Side-chain requirements of a nanobody directed at NapD

A site made mostly of β-strands poses a particular chemical problem: a binder must cover exposed nonpolar side chains while finding partners for the backbone groups and charges around them. The target here, the chaperone NapD from an unclassified Thalassotalea, presents such a surface, bordered by a helix. The binder is a 122-residue nanobody. Every structure and binding effect described below comes from computation, and none has been measured.

The target sequence is: MSETQEYHIASFISQIDVSQKDAAMQSIADTPGAEIHASNEQGKVVFTLEADNQGVIGQRADQLKLAPGMLTLAPVYHQYIEE

The starting nanobody is: QVQLQESGGGLVQAGGSLRLSCAASGTIADIYVFGWYRQAPGKERELVAGIDDDDFTFYADSVKGRFTISRDNAKNTVYLQMNSLKPEDTAVYYCAVRDLSRTSLSDDDNYWGQGTQVTVSS

The two are predicted to dock like this:
């Protein structure tokens, strides 16, 4: 709780390889600031990344693009919050 | 190039329902998300619901179970059915479409409608 100046939330949509669904979903869940909001049995996932700057969100999204079973990952919306 | 036109907003009593429509014209990307967003006075615009090119839908926690997004591909129209409306749902509602091949986090990559006012009275 040392930084409260600005806060970023970005929503992402991904297609994962259903045969590797558990690994891909776990990779998202293990990412700091991540929260899964929706998924289906065809491997679509919507999740958010939260961080105190946009660069960290981008770095974490880039790492997730390389995760096992992550076929595509695209941003949907970016929300910037100052507190 | 996409143009979006929202309709269906208005004044409604708490507990009531409204259906918003978003008619799209022009060229839409092969992979995309249509989204409904809202902005209440003094607040940041927030994503309310989305539907992608494969009919996968997702919702903000605050509206889950009450709002339903759907799409009619023949009419190039996206709908937001809003049930069990609450005063806190009062906002300008915007339709937007985003090309999912874009990697920027900027909302300049969205095509936006003009907005339609929804007012929920207690």
């Amino acid at each position: 709780m040392s930084e409260t100046q600005e806060y970023h939330i970005a929503s992402f949509i991904s297609q994962i390889d259903v045969s590797q669904k558990d690994a891909a979903m776990q990779s998202i869940a293990d990412t700091p600031g991540a929260e899964i909001h929706a998924s289906n049995e065809q491997g679509k996932v919507v999740f958010t990344l939260e961080a105190d700057n946009q660069g960290v969100i981008g770095q974490r999204a880039d790492q997730l693009k390389l995760a096992p079973g992550m076929l595509t990952l695209a941003p949907v919306y970016h929300q910037y919050i100052e507190e | 190039q996409v143009q979006l036109q929202e309709s269906g907003g208005g004044l409604v009593q708490a507990g009531g329902s409204l259906r918003l429509s978003c008619a799209a014209s022009g060229t839409i990307a092969d992979i995309y998300v249509f989204g409904w967003y809202r902005q209440a006075p003094g607040k940041e615009r927030e994503l309310v619901a989305g539907i992608d090119d494969d009919d996968f839908t997702f919702y903000a926690d605050s509206v889950k179970g009450r709002f339903t997004i759907s799409r009619d591909n023949a009419k190039n129209t996206v709908y937001l059915q809003m049930n069990s409306l609450k005063p806190e749902d009062t906002a300008v509602y915007y339709c937007a479409v985003r090309d999912l091949s874009r990697t920027s986090l900027s909302d300049d990559d969205n095509y936006w409608g003009q907005g339609t006012q929804v007012t929920v009275s207690s």

Numbering is sequential along each chain, with no antibody scheme applied. At the outset, the binder's CDR2 loop covers the target around Ile13, Lys44 and Val46, its CDR3 loop lies along Ala74 to Val76, and its framework residues Tyr37, Arg45 and Trp112 meet target Tyr77. Each design adds mutations to the best binder so far, called the working design, and is compared with it.

If we introduce Val33Thr, Phe56His and Thr103Ser, we see far looser predicted binding. Phe56, in CDR2, had packed against target Ile13, Ala38 to Asn40 and Lys44 to Val46, whereas Val33 in CDR1 and Thr103 in CDR3 only grazed the surface. The variant cannot be placed reliably on the target. A more polar ring at 56 is a plausible cause, though the mutations are not separated here.

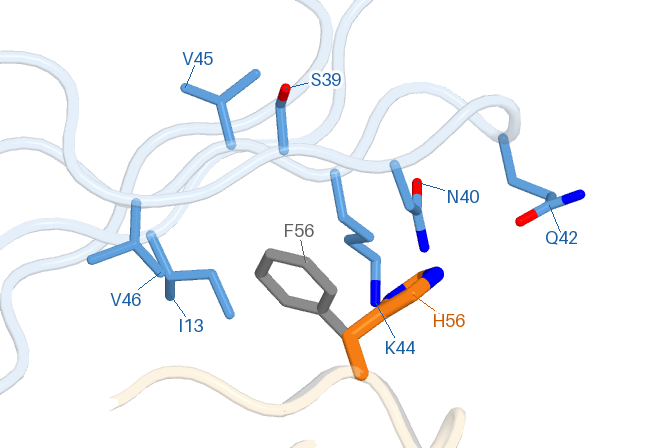
Phe56His, with the variant laid onto the earlier pose, near target Ile13, Lys44 and Val46; old side chains are gray, new ones orange and target residues blue. These views use one predicted model apiece and draw its polar contacts as dashes; some don't hold up in repeat predictions, and the text doesn't count them.

The Phe58Tyr and Asp107Tyr variant shows much poorer predicted binding, with no dependable binding geometry. Phe58 in CDR2 had rested on target Val46, and Asp107 in CDR3 had just brushed target Tyr77. Either a hydroxyl beside the valine or extra bulk at 107 could be responsible.

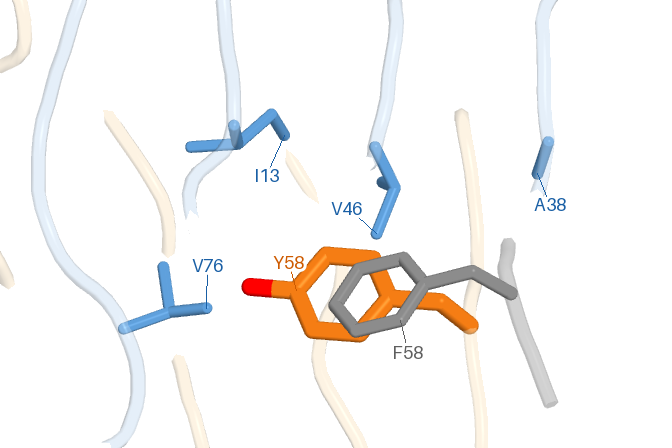
Phe58Tyr with target Ile13, Ala38, Val46 and Val76.

With Arg98Val and Asn110Val in CDR3, the nanobody is likely a far poorer binder than the working design, and its position becomes uncertain. Arg98 had hydrogen-bonded to the backbone of target Pro75 and lain against Pro75 and Val76, while Asn110 scarcely reached Val76. Valine lacks arginine's length and polar tip, which may explain the loss, although the second mutation could contribute.

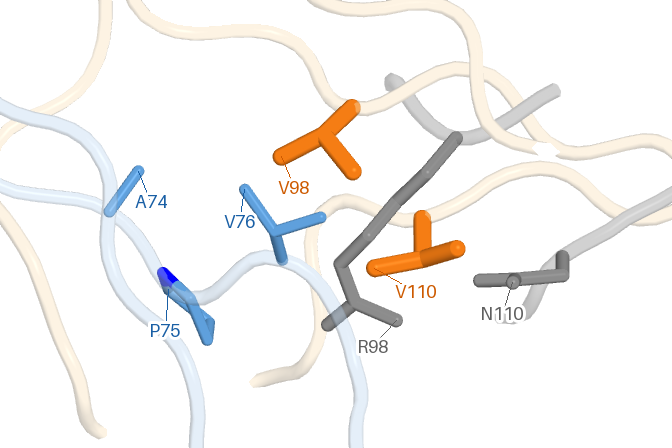
Arg98Val and Asn110Val with target Ala74, Pro75 and Val76.

The computed effect of Asp53Asn with Arg102Phe is favorable for binding. Position 53, in CDR2, has no lasting contact before or after. In CDR3, Arg102 skimmed target Pro75, and Phe102 skims Ala74 as well. Binder Leu105 gains packing on target Ile57, so a small adjustment of the loop may be involved, but neither mutation can be credited alone. This becomes the working design.

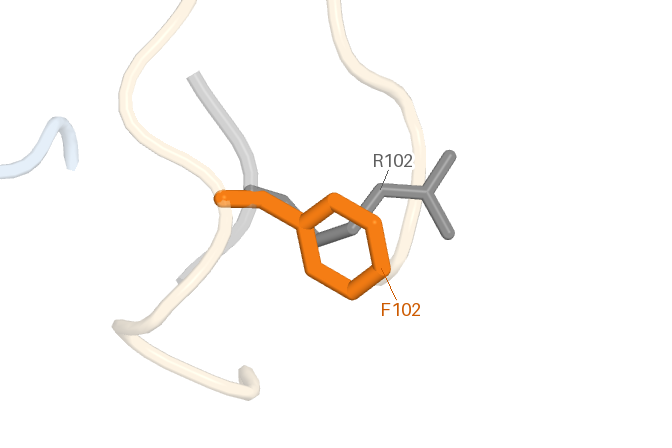
Arg102Phe, with no target residue close enough to be drawn.

For Asp54Asn, predicted affinity declines steeply from the working design. This CDR2 aspartate had formed a salt bridge with target Lys44, and the variant has no well-defined placement. Asparagine has nearly the same shape without the charge, so the charge appears to be what matters.

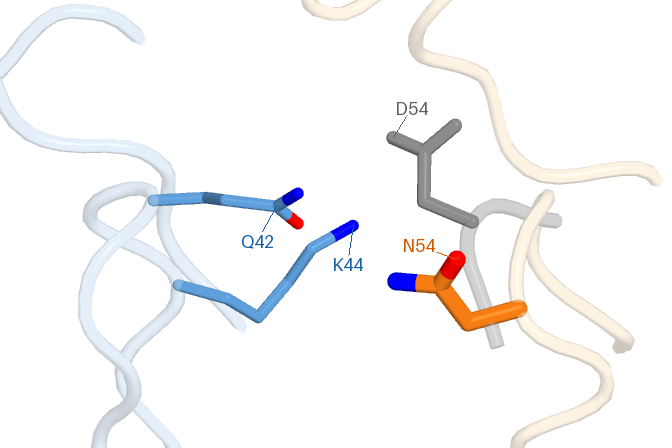
Asp54Asn with target Gln42 and Lys44.

On Phe56Trp, Phe58Tyr and Leu105Ile together, the computed verdict is a large loss, and no trustworthy complex emerges. All three alter nonpolar packing: Phe56 on the strands around target Ile13, Phe58 on Val46, and Leu105 on Phe12, Gln54, Ile57 and Pro75. A larger ring, an added hydroxyl or a shifted branch could each spoil the fit.

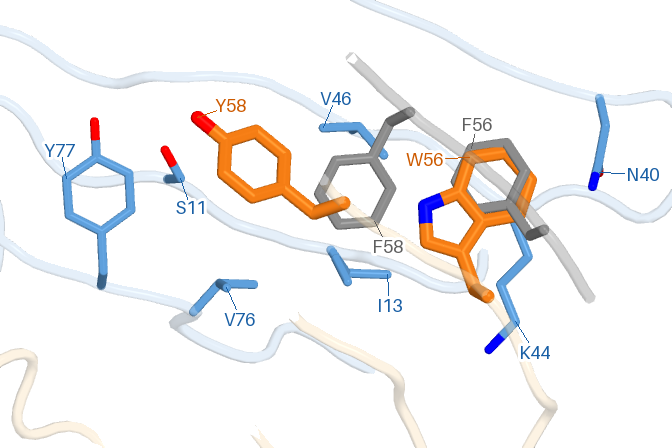
Phe56Trp and Phe58Tyr with target Ile13, Lys44, Val46 and Val76.

If we introduce Phe56Leu, Thr57Ala and Leu100Ala, modelled binding is far looser and the binder's placement is unresolved. Besides the ring at 56, this removes a CDR3 leucine that packed on target Ile13 and Ala74, and a CDR2 threonine that lightly touched Ala38. Shrinking all three probably leaves nonpolar surface uncovered.

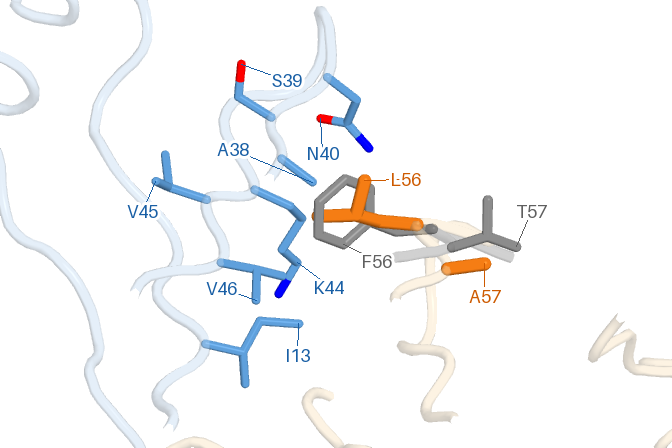
Phe56Leu and Thr57Ala with target Ile13, Ala38, Lys44 and Val46.

The Phe56His variant, with no other mutation, shows much poorer predicted binding and no reliable placement. This change alone could therefore account for the first design's result. Histidine is flat and aromatic, but its smaller, polar ring seems a poor cover for target Ile13 and Val46.

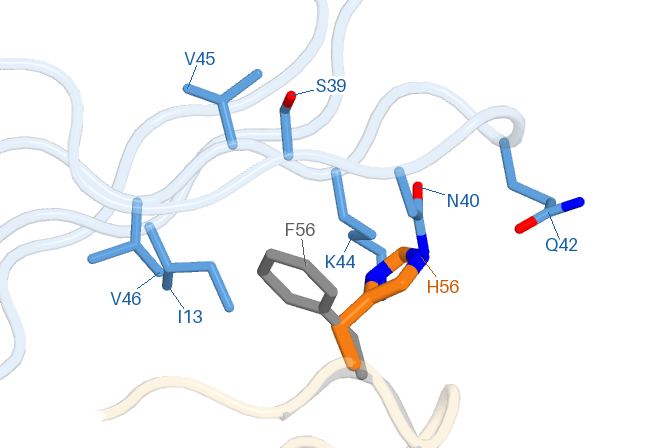
Phe56His, with the variant laid onto the earlier pose, near target Ile13, Asn40, Lys44 and Val46.

With Phe56Tyr and Arg98Leu, the nanobody is likely a far poorer binder, and the complex is too uncertain to inspect. Tyrosine brings a hydroxyl to the closely packed site at 56, while the leucine side chain cannot hydrogen-bond to target Pro75. Their contributions cannot be told apart.

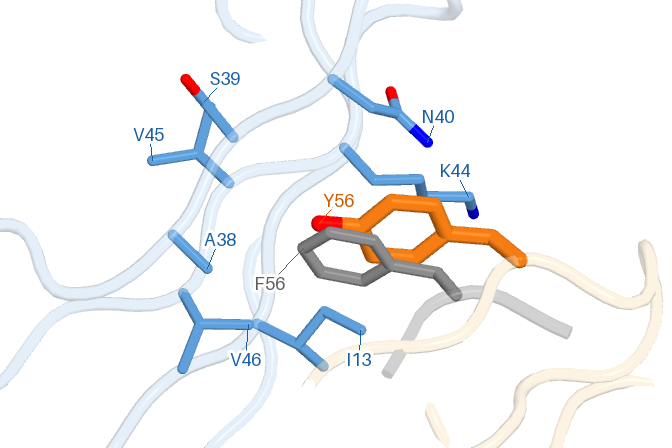
Phe56Tyr with target Ile13, Ser39, Asn40, Lys44 and Val46.

The predicted effect of Phe56Leu alone is strongly unfavorable, with no dependable model of the complex. Leucine is thoroughly nonpolar, so hydrophobicity seems insufficient here. It probably lacks the broad face with which phenylalanine spans target Ile13 and the neighboring strands.

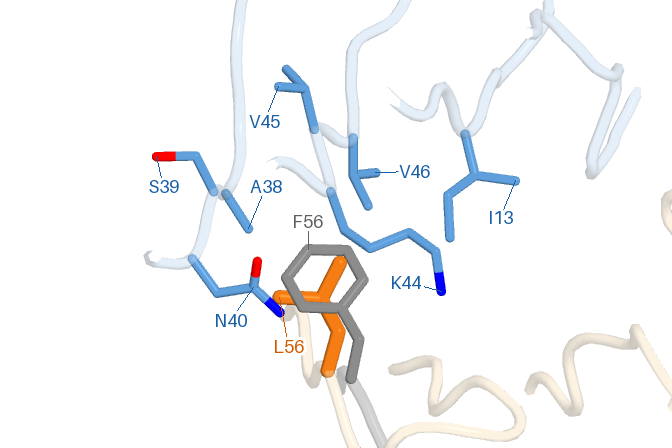
Phe56Leu with target Ile13, Ala38, Lys44 and Val46.

For Phe56Ile, computed affinity falls far below that of the working design, and placement is again uncertain. Isoleucine branches close to the backbone and has no flat face. Together with histidine and leucine, it suggests that this patch needs a ring that is both broad and nonpolar.

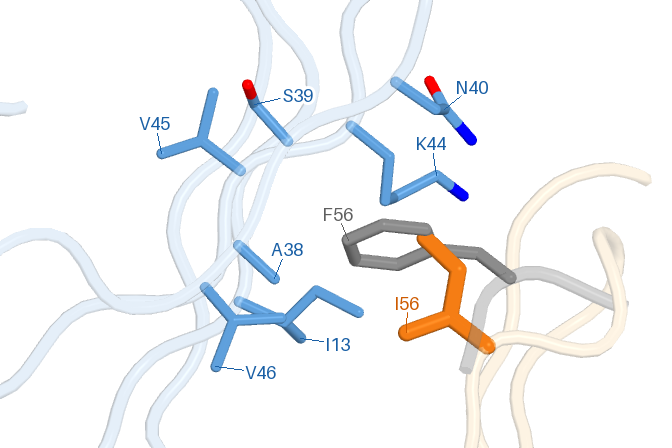
Phe56Ile with target Ile13, Ala38, Lys44 and Val46.

On Ser106Thr, the computed verdict is neutral. Either residue at this CDR3 position makes only glancing contact with target Gln54, so the added methyl group apparently finds little to gain or disturb. The working design keeps its serine.

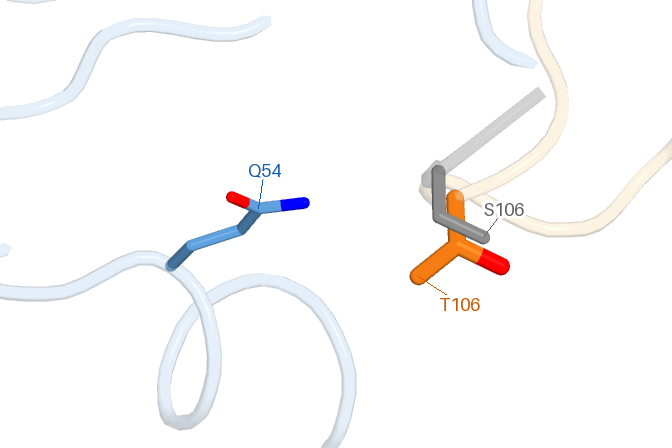
Ser106Thr with target Gln54.

If we introduce Asp52Gln, we see far looser predicted binding, without a credible placement. Asp52, in CDR2, had packed on target Ile13 and shared Lys44 with binder Asp54 as a salt-bridge partner. Glutamine is both neutral and longer, so lost charge and poorer fit may both count.

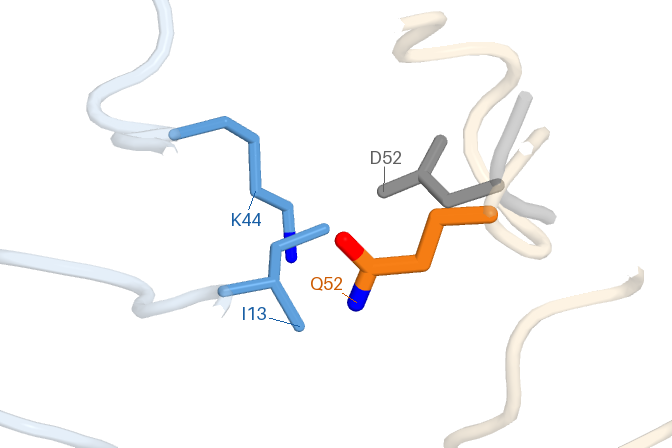
Asp52Gln with target Ile13 and Lys44.

The Asp52Ser and Ser106Tyr variant shows much poorer predicted binding, and its contacts cannot be read reliably. Serine, like glutamine, cannot form the salt bridge to target Lys44, which is consistent with a need for charge at 52. The bulky tyrosine near target Gln54 may also contribute.

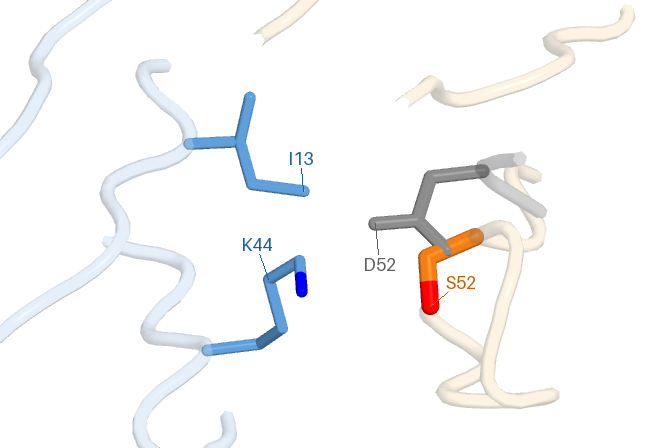
Asp52Ser with target Ile13 and Lys44.

With Asp107Asn, the nanobody is likely a better binder than the working design. The aspartate had no persistent contact in that design, whereas the asparagine packs on target Tyr77 and His78 and hydrogen-bonds to the His78 backbone. A neutral amide can donate a hydrogen bond and costs less to desolvate than a carboxylate, which probably suits this stretch of strand. The mutation is carried forward.

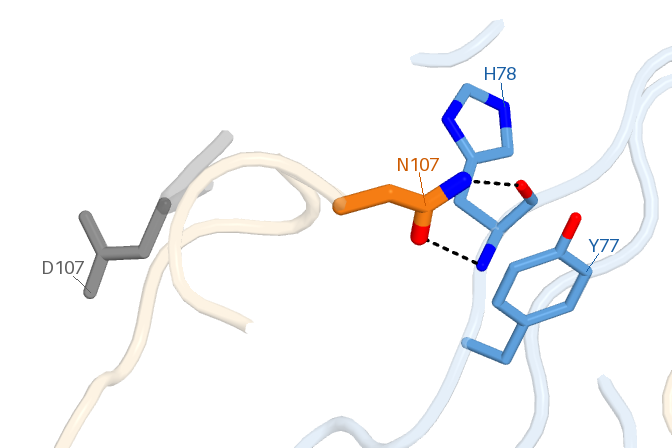
Asp107Asn, with the old binder laid onto the new pose, beside target Tyr77 and His78.

The computed effect of Ile31Ser, Ser101Arg and Phe102Lys is favorable for binding. Positions 31 in CDR1 and 101 in CDR3 make no sustained contact before or after, and Lys102 grazes target Pro75 as Phe102 did. The contacts therefore do not explain the gain. All three mutations enter the working design.

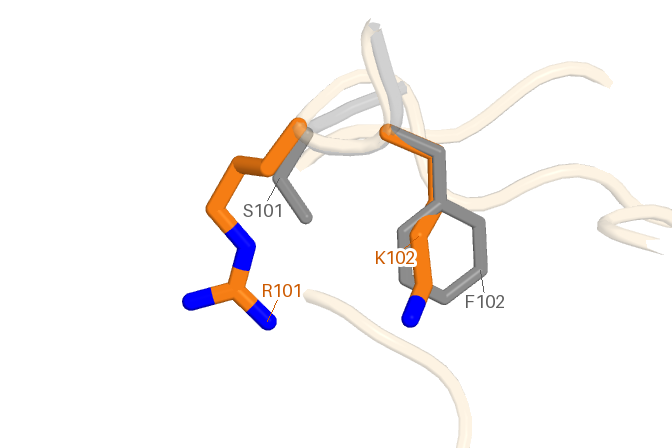
Phe102Lys and Ser101Arg, with no target residue close enough to be drawn.

For Arg98Phe, predicted affinity declines sharply. The ring packs on target Val76 and Tyr77, but arginine's packing and backbone hydrogen bond at Pro75 disappear. Although binder Lys102 now packs on Pro75, binder Arg45 loses a hydrogen bond to Tyr77 and Phe56 loses contact with target Val45. As the valine and leucine designs also suggest, nonpolar packing seems unable to replace arginine's polar anchor.

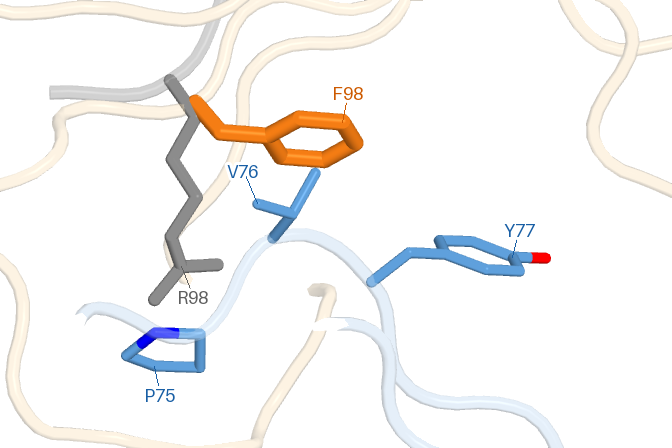
Arg98Phe with target Pro75, Val76 and Tyr77.

On Lys102Leu, Thr103Asp and Asn110Leu, the computed verdict is neutral. Leu102 remains at the fringe of target Pro75. Asp103 trades a faint Pro75 contact for a salt bridge with target Lys65, and Leu110 trades a faint Val76 contact for packing on Tyr77. Binder Arg98 gains a hydrogen bond to the Val76 backbone, but Arg45 loses one to Tyr77 and Leu105 loses its packing on target His78. Gains and losses may cancel, and the mutations are not retained.

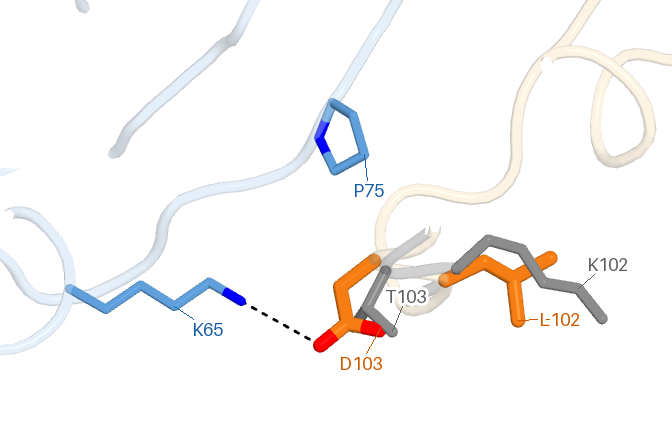
Thr103Asp and Lys102Leu with target Lys65 and Pro75.

The best design overall is thus the one completed by Ile31Ser, Ser101Arg and Phe102Lys, which also carries Asp53Asn and Asp107Asn. It is predicted to bind far better than the starting nanobody, with a confidently modelled interface.

Its sequence is: QVQLQESGGGLVQAGGSLRLSCAASGTIADSYVFGWYRQAPGKERELVAGIDNDDFTFYADSVKGRFTISRDNAKNTVYLQMNSLKPEDTAVYYCAVRDLRKTSLSNDDNYWGQGTQVTVSS

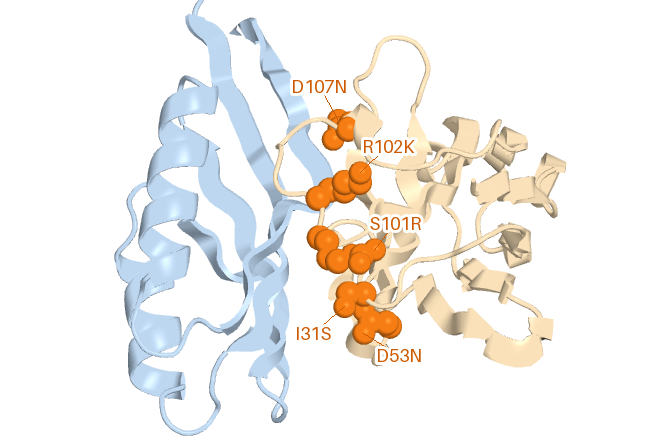
The whole final complex, with the target pale blue, the binder pale orange and side chains that differ from the start as orange spheres.

On this target, the predictions favor a binder with phenylalanine at 56 covering the strands around target Ile13 and Val46, and aspartates at 52 and 54 pairing with target Lys44. Along target Pro75 to His78, they favor side chains able to hydrogen-bond to the backbone: arginine at 98 and asparagine at 107. Binder Phe58, Leu100 and Leu105 supply further nonpolar packing, though none was mutated alone, and the unaltered framework Tyr37, Arg45 and Trp112 meet target Tyr77. Peripheral positions such as 102 appear tolerant. The predictions argue against a polar or aliphatic replacement at 56, neutral residues at 52 or 54, and hydrophobic ones at 98.